The target is the dinitrogenase iron-molybdenum cofactor biosynthesis protein from the Terrabacteria group.

Target sequence: MRIAIPVQNNTKDTKVSTSFGRSPYFLIFDIKENVTQYIVNTAKDAQGGAGIKASQIIIDNKADVVITPQCGNNAYEVLKEAGIEVLESKGDIVEKNIIYYQNQKLNSLTDVHAGFHGAK

Starting nanobody, numbered sequentially along the chain: EVQLVESGGGLVQAGGSLRLSCVASGISLSNVIMAWYRQPPGNERDWVATIFNKYSDEADSVKGRFTVSRDNAKNTLYLQMNSLEPEDTATYYCWDNARKIWGQGTLVTVSS

Co-folded model of the target and the binder:
């Protein structure tokens, strides 16, 4: 099980980014191996379609779940078509969101039509 | 082989305190998500608390009364249970969700 989270930087104290497609990094946590990786989000500088391109980066890194505060409609559909579950984050602490996932306390992202971040 | 061994259960009066231990062998508890569950008599196992690094979360029914912690040097997970109530009577298990491993359990009985 690999969890992907948009994050602000590549350090242990990093915070969940409010932007999915234009976050600076994605954190990938492998639950079975207990390993954290930080992936540079090259989609953040895209002229357009950052959410879709970021979704492809998530797919290429074999994430099973995305935990994010928001996600645009097009990015959500790309992730869903790839069989990736998209859950709404609670607060900006990475470890707390992973705990909430393990305890089934996170809801599916239901507000994919709202917000500028992740639209498209 | 990975093993989890709980201890510290027993009989305690309502209002009392107990500290449970879960000693891990075959794995390091560093950067591992660990949890406590409990199984009341005749019921299913219920989630109690989870810990990952310095962060934890507890079930609403025990929040403020139970605290999960760990000591990486001793490779041990703890559950501090305060203000115990008869409804806390259960067999308590530690759990490694990534490896799907339960300990043997330790029985806690809270008398009124």
């Amino acid at each position: 099980m690999r969890i992907a989270i948009p994050v602000q930087n590549n350090t242990k104290d990093t915070k969940v980014s409010t932007s999915f497609g234009r976050s600076p990094y994605f954190l990938i946590f492998d639950i079975k191996e207990n390993v954290t990786q930080y992936i540079v989000n090259t989609a953040k500088d895209a002229q357009g379609g950052a959410g879709i391109k970021a979704s492809q980066i998530i797919i290429d890194n074999k994430a099973d779940v995305v935990i994010t505060p928001q996600c645009g409609n097009n990015a959500y559909e790309v992730l869903k078509e790839a069989g990736i579950e998209v859950l709404e984050s609670k607060g900006d602490i990475v470890e707390k969101n992973i705990i909430y996932y393990q305890n089934q306390k996170l809801n599916s992202l239901t507000d994919v039509h709202a917000g500028f971040h992740g639209a498209k | 082989e990975v093993q989890l061994v709980e201890s510290g259960g027993g009989l305690v009066q309502a209002g009392g305190s107990l500290r449970l231990s879960c000693v891990a062998s075959g794995i390091s508890l560093s950067n591992v998500i660990m949890a406590w569950y409990r199984q009341p008599p005749g019921n299913e196992r219920d989630w109690v608390a989870t810990i990952f690094n310095k962060y934890s979360d507890e079930a609403d029914s025990v929040k403020g009364r139970f605290t999960v912690s760990r000591d990486n040097a001793k490779n041990t997970l703890y559950l501090q249970m305060n203000s115990l109530e008869p409804e806390d009577t259960a067999t308590y298990y530690c759990w490694d969700n990534a490896r799907k491993i339960w300990g043997q359990g330790t029985l806690v009985t809270v008398s009124s």

All structures here are computed, so every effect on binding is a prediction rather than a measurement.

What does Asn97Val do in the nanobody's CDR3 loop? It gives a better predicted binder than the starting design. The asparagine only grazes the target's Gln102, whereas valine rests against it, which may account for the gain. Contacts also shift elsewhere: the binder's Asn31 settles against target Asn34, its Arg99 hydrogen-bonds to the backbone of target Lys32, and its Trp47 loses a hydrogen bond to target Asn103. This variant becomes the parent, the best design so far and the base for further changes.

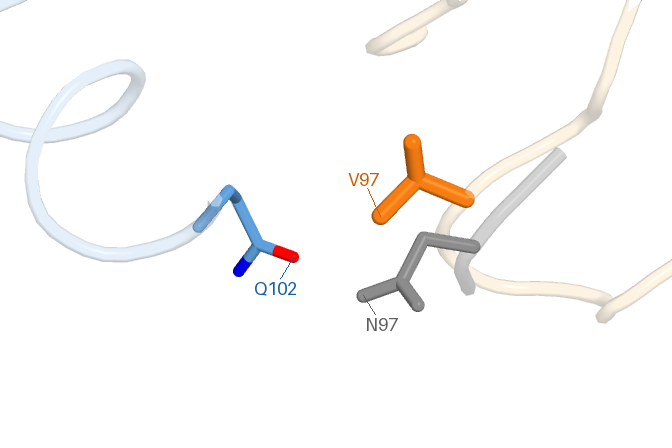
Asn97Val beside target Gln102, with the old side chain in gray, the new one in orange and the target in blue. These views use one predicted model apiece and draw its polar contacts as dashes; the text follows the consensus of the predictions, so the two can differ.

How do Leu29Ile and Ile33Met in CDR1 fare together with Asn53Arg in CDR2? The combination is predicted to be beneficial, and all three changes enter the parent. Met33 keeps isoleucine's contact with target Gln102 and also reaches Ile98. Arg53 replaces a hydrogen bond to the target's Glu95 with a salt bridge and adds a hydrogen bond to Thr36. Position 29 has no steady target contact either way. The longer reach at 33 and 53 plausibly helps, but this trial cannot divide the credit.

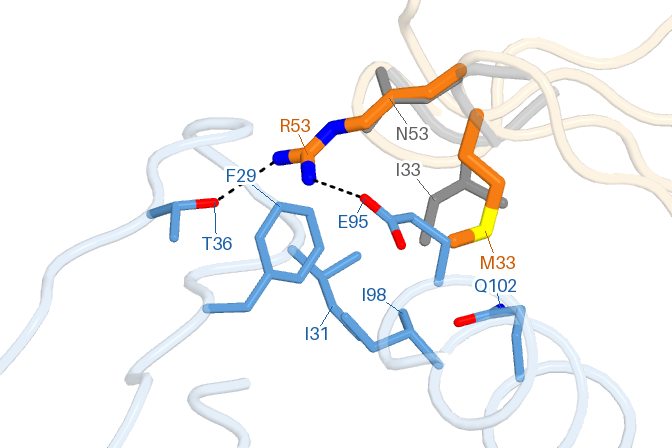
Ile33Met and Asn53Arg, with target Thr36, Glu95, Ile98 and Gln102.

Does Val32Leu in CDR1 make a difference? It is predicted to be neutral, so the parent stays. Both side chains lie against the target's Asn34, and leucine's extra carbon finds no new partner.

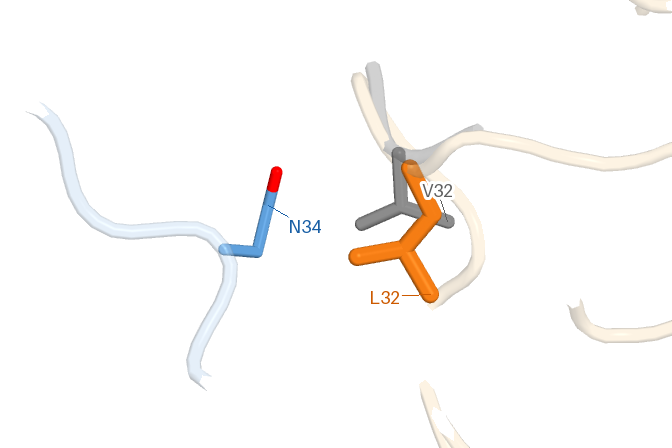
Val32Leu next to target Asn34.

What if Val32Leu comes with Ser56Thr and Ala98Ser? Predicted binding is about the same as the parent's, and none of the changes is kept. Leu32 still meets target Asn34, and Thr56 preserves a backbone hydrogen bond to target Lys96. Ser98 adds a hydrogen bond to the backbone of target Ile31, while the binder's Thr50 loses one to target Asn103. Gains and losses may simply cancel.

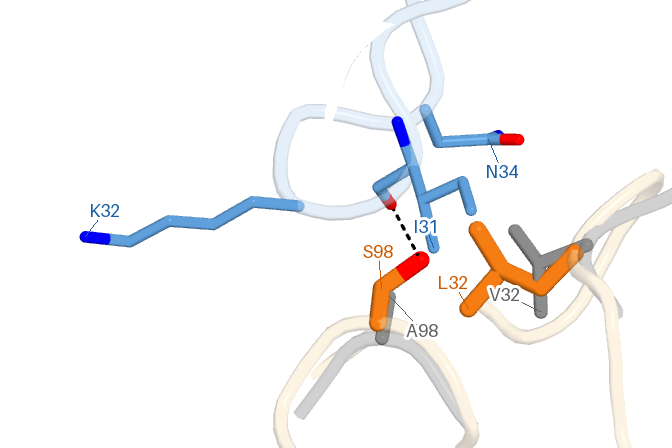
Ala98Ser and Val32Leu, with target Ile31, Lys32 and Asn34.

How does CDR2 respond to Phe52Leu, Arg53Asn and Ser56Thr? The variant is a poorer predicted binder and is set aside. Phe52 sits in a largely hydrophobic patch formed by the target's Phe29, Glu95, Ile98 and Ile99. Leucine touches the same residues but may fill the space less well than a ring. Asn53 gives up the salt bridge to Glu95 and the bond to target Thr36, though it hydrogen-bonds to Glu95 instead. With Thr56 also present, no single change can be blamed.

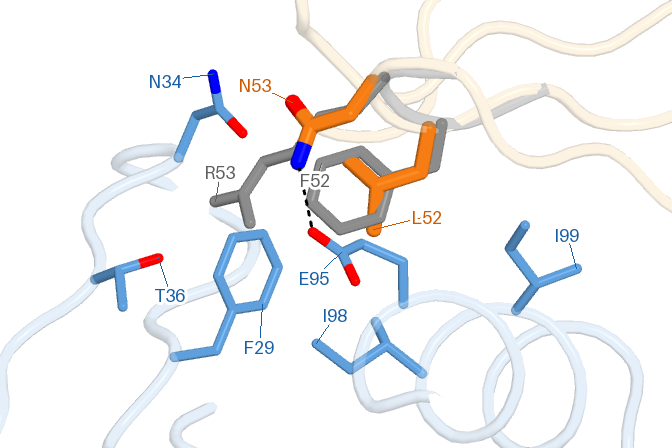
Phe52Leu and Arg53Asn among target Phe29, Thr36, Glu95, Ile98 and Ile99.

What happens with Met33Val alone? This is expected to be a much weaker binder, so methionine stays. The shorter, branched valine still touches target Gln102 but no longer reaches Ile98. Other binder residues lose contacts too: Val32 with target Asn34, Trp47 its hydrogen bond to Asn103, and Asp57 with Tyr100. Methionine's length and flexibility may therefore help the whole interface settle.

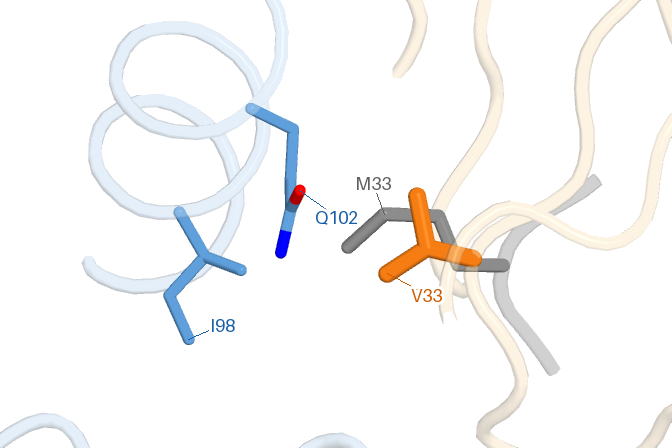
Met33Val with target Ile98 and Gln102.

What comes of putting charges along CDR2 with Arg53Glu, Tyr55Lys and Ser56Asp? The set is predicted to be strongly deleterious and is dropped. The variant cannot be placed reliably on the target, so its contacts are unknown. In the parent, Arg53 pairs with the target's Glu95, and Tyr55 lies across Ile93, Glu95 and Lys96. Setting an acid beside Glu95 while removing that ring is a plausible cause.

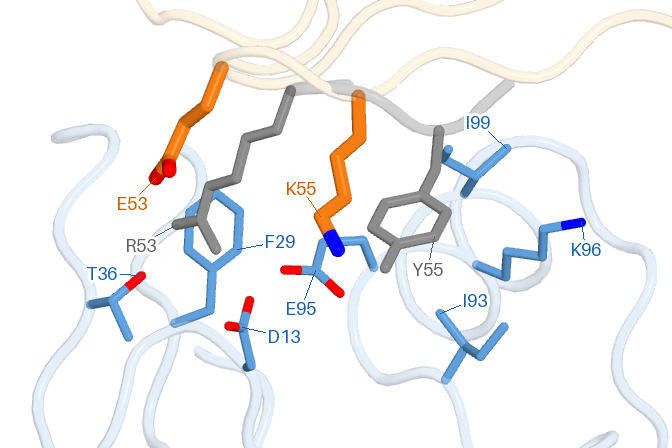
Tyr55Lys and Arg53Glu, with target Thr36, Ile93, Glu95 and Lys96.

Does removing a hydroxyl with Tyr55Phe matter? Binding is expected to be essentially unchanged, and the parent keeps tyrosine. Phenylalanine covers the same target residues, Ile93, Glu95 and Lys96, which suggests that the hydroxyl adds little.

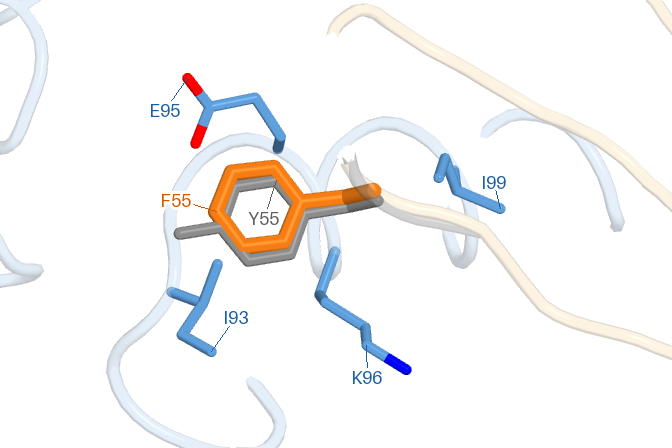
Tyr55Phe beside target Ile93, Glu95 and Lys96.

How about Thr50Val, Arg53Leu and Tyr55Leu together? The result is a far poorer predicted binder and is not kept. No trustworthy model of the complex emerges, so only the parent offers clues. The changes remove the groups that bond Thr50 to target Asn103 and Arg53 to target Thr36 and Glu95, along with the ring at 55. Hydrophobic side chains apparently cannot stand in for all of these at once.

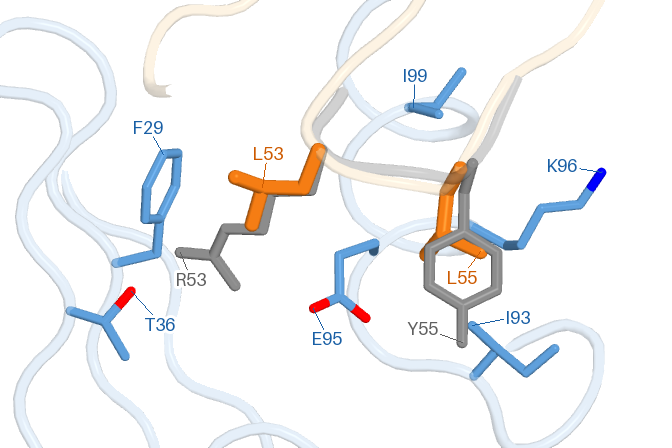
Tyr55Leu and Arg53Leu laid onto the parent's pose, with target Thr36, Ile93, Glu95 and Lys96.

Where do Val32Ser, Thr50Gln and Ser56Met lead? The variant is expected to be a much weaker binder, and the parent stands. Ser32 retains little of valine's contact with target Asn34, and the binder's Val97 comes away from target Gln102. Gln50 still meets the target's Ile99 and Asn103, and Met56 keeps the backbone bond to Lys96. Looser packing may contribute, but the contacts do not fully explain so large a drop.

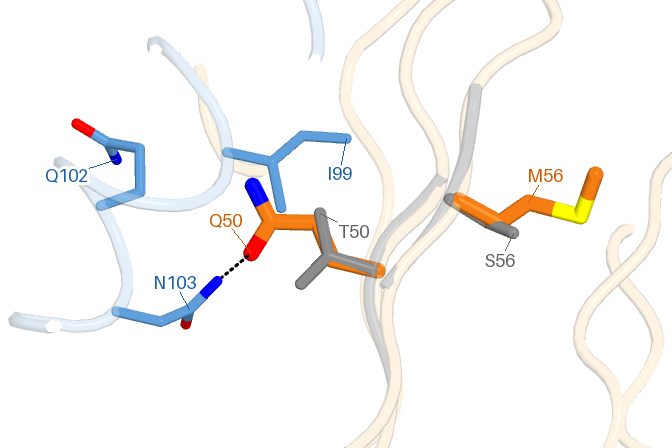
Thr50Gln and Ser56Met, with target Ile99, Gln102 and Asn103.

What is the effect of Asp57Ser in CDR2? It is predicted to be deleterious and is discarded. Aspartate leans on the target's Tyr100 and forms a salt bridge with Lys105. The small, uncharged serine only brushes Ile99 and Tyr100, so it seems to surrender both interactions without supplying a replacement.

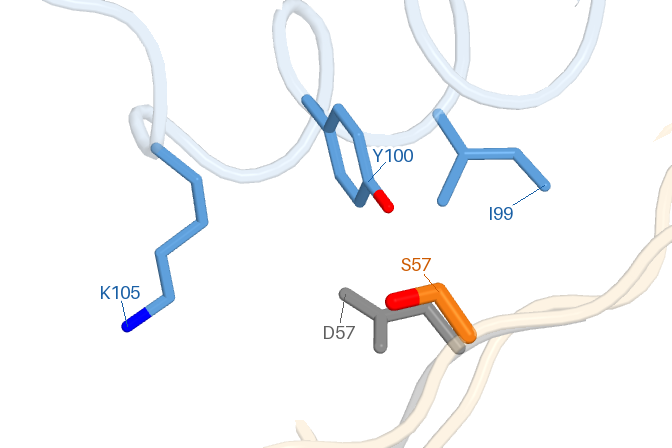
Asp57Ser near target Ile99, Tyr100 and Lys105.

What does adding a hydroxyl with Phe52Tyr do? It yields a poorer predicted binder, so phenylalanine remains. Tyrosine holds on to the target's Phe29, Glu95 and Ile99 but loses Ile98. The polar tip is probably awkward to accommodate in this hydrophobic patch and may displace the ring.

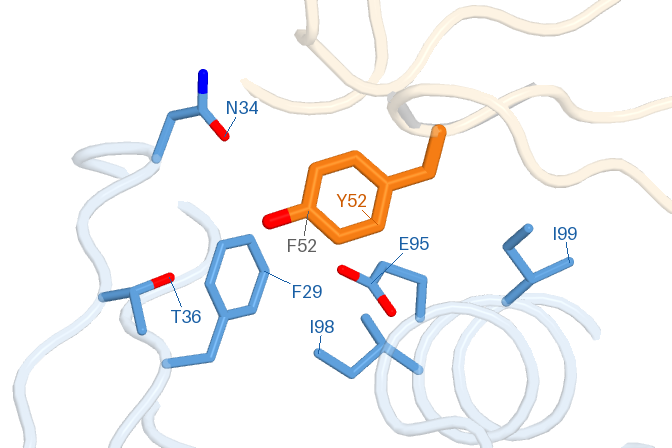
Phe52Tyr among target Phe29, Glu95, Ile98 and Ile99.

What if Val97Asn restores the starting residue in CDR3? The reversal is predicted to be neutral, and valine is retained. Asparagine now hydrogen-bonds to target Gln102, which it only grazed in the starting design. That bond may substitute for valine's packing, suggesting that the value of a change depends on the rest of the binder.

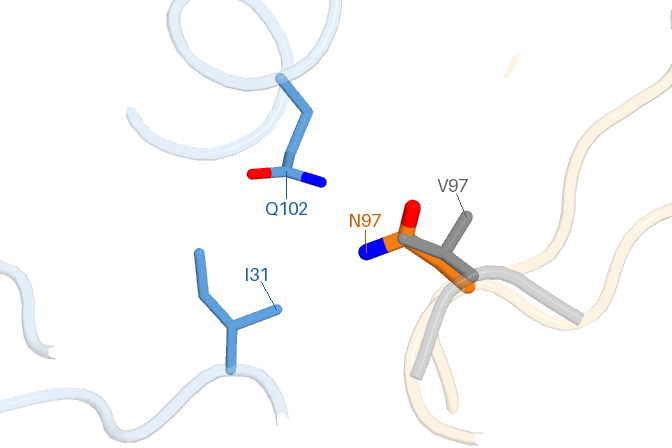
Val97Asn with target Ile31 and Gln102.

How does Asp57Val compare with the parent? It is expected to be a stronger binder and becomes the new parent. The salt bridge to target Lys105 goes, but valine nestles against Lys96, Ile99 and Tyr100 on the target helix. The binder's Lys63 is no longer close to the like-charged Lys105, and its Tyr37 takes over from Thr50 in bonding to target Asn103. Serine also removed the salt bridge and the repulsion yet fared worse, so valine's nonpolar packing is the likely advantage.

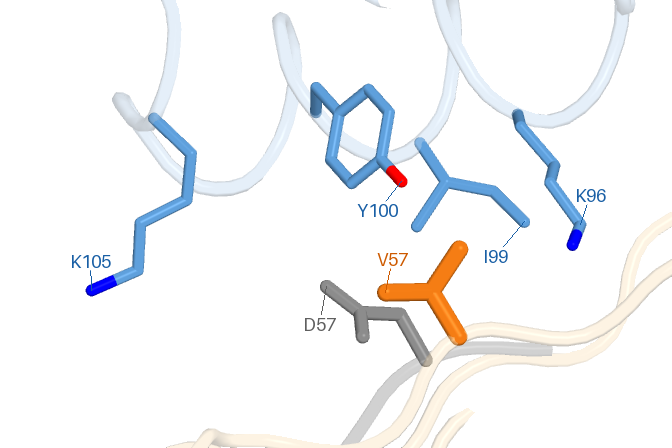
Asp57Val with target Lys96, Ile99, Tyr100 and Lys105.

What do Arg53Asn, Ser56Thr and Ala98Ser do to this parent? They leave predicted binding about level and are not adopted. Asn53 trades arginine's interactions with target Glu95 and Thr36 for a hydrogen bond to Glu95, while still lying against it. Thr56 hardly engages the target, and Ser98 bonds to the backbone of target Ile31. Either that bond compensates or the salt bridge is dispensable here.

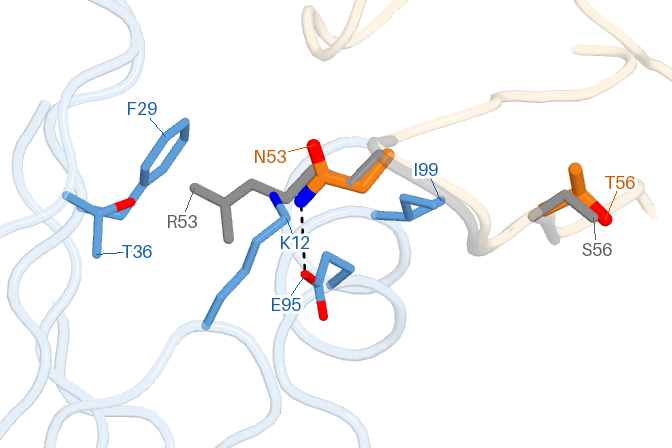
Arg53Asn and Ser56Thr, with target Thr36, Glu95 and Ile99.

How does Phe52Tyr behave with Val57 in place? Once more it is predicted to be deleterious and is rejected. The ring again loses target Ile98, and although the binder's Met33 regains contact with that residue, this evidently does not make up for it. The preference for phenylalanine holds in both backgrounds.

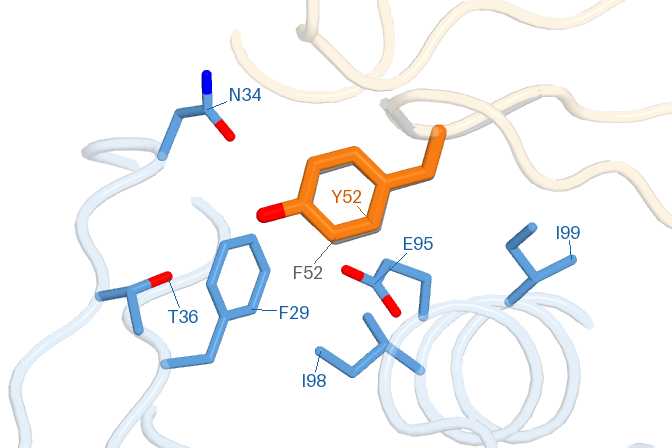
Phe52Tyr with target Phe29, Glu95, Ile98 and Ile99.

And if Phe52Tyr is joined by Ser56Trp and Ala98Gly? The trio makes a poorer predicted binder, leaving the parent in place. Tyr52 lacks the contact with target Ile98, as before. Trp56, for all its bulk, only skims the target's Lys96 and Ile99, and Gly98 remains as marginal as alanine. Since Phe52Tyr alone gives a similar outcome, it is the likeliest cause.

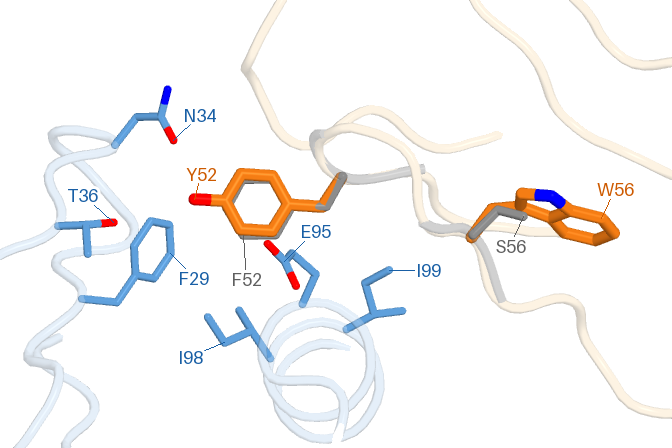
Phe52Tyr and Ser56Trp, with target Phe29, Glu95, Ile98 and Ile99.

What follows when Tyr55Glu swaps a ring for an acid? The change is predicted to be neutral and is not carried forward. Glutamate still lies along the target's Ile93, Glu95 and Lys96, despite sharing Glu95's charge, and the binder's Thr50 recovers its bond to target Asn103. An aromatic ring thus appears optional at 55.

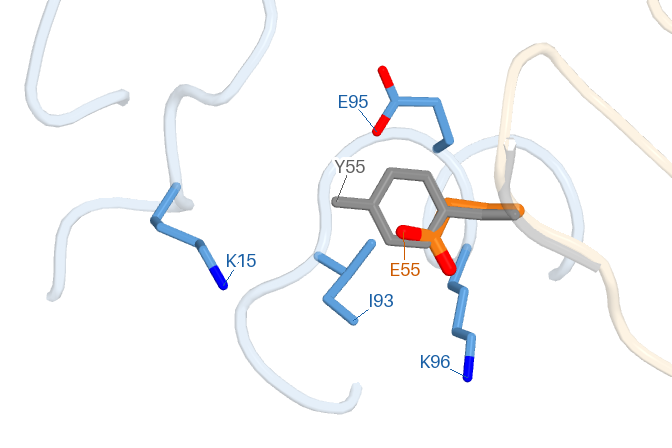
Tyr55Glu near target Lys15, Ile93, Glu95 and Lys96.

How do Val32Leu, Arg53Asn and Lys100Gln work together? The variant is a comparable predicted binder, so the parent is unchanged. Leu32 keeps the contact with target Asn34, Asn53 hydrogen-bonds to target Glu95, and the binder's position 100 has no steady partner before or after. This again suggests that a neutral hydrogen-bond donor can serve at 53.

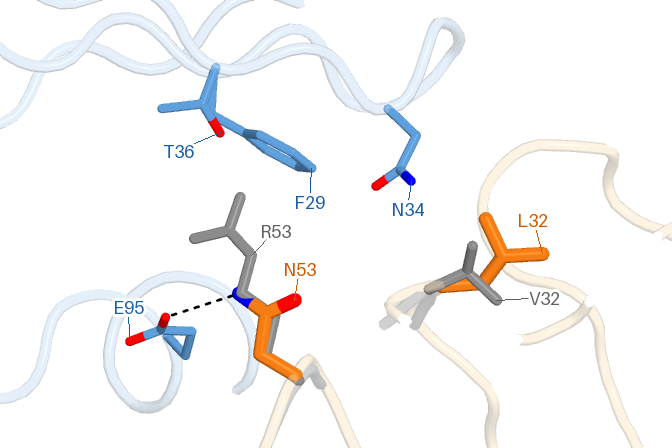
Arg53Asn and Val32Leu, with target Asn34, Thr36 and Glu95.

The best design overall is the one produced by the Asp57Val trial. It carries Leu29Ile, Ile33Met, Asn53Arg, Asp57Val and Asn97Val, has a confidently modeled interface, and is a far better predicted binder than the starting nanobody.

Final sequence: EVQLVESGGGLVQAGGSLRLSCVASGISISNVMMAWYRQPPGNERDWVATIFRKYSVEADSVKGRFTVSRDNAKNTLYLQMNSLEPEDTATYYCWDVARKIWGQGTLVTVSS

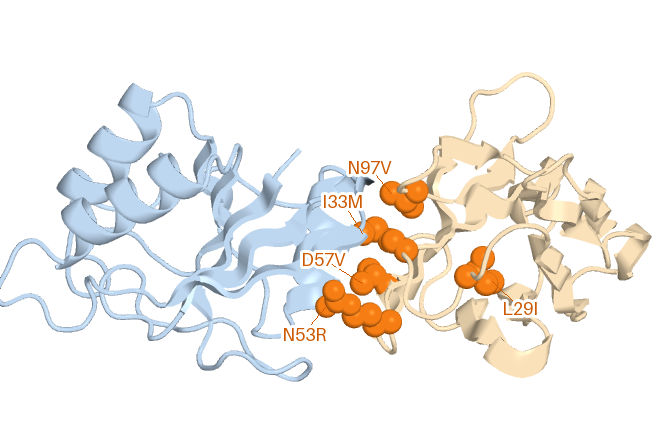
The final complex, with the target in pale blue, the binder in pale orange and the side chains that differ from the start as orange spheres.

What does this target want from a binder? The predictions favor close nonpolar packing along its helix from Glu95 to Asn103 and on the neighboring Phe29. On the binder, that means phenylalanine at 52 for the patch around Phe29, Ile98 and Ile99, valine at 57 against Lys96, Ile99 and Tyr100, and a long, flexible methionine at 33 beside Gln102.

Around that core, the predictions favor a hydrogen-bond donor at binder position 53, either arginine or asparagine, facing target Glu95. Valine or leucine at 32 suits target Asn34. Valine at 97 suits target Gln102, as does asparagine when it can form a hydrogen bond. Position 55 accepts tyrosine, phenylalanine or glutamate, and the binder's Tyr37, Trp47 and Thr50 complete the modeled interface.

The single changes to avoid are tyrosine at 52, valine at 33 and serine at 57. The predictions also strongly disfavor three combinations whose members were not tested separately: Arg53Glu with Tyr55Lys and Ser56Asp, Thr50Val with Arg53Leu and Tyr55Leu, and Val32Ser with Thr50Gln and Ser56Met.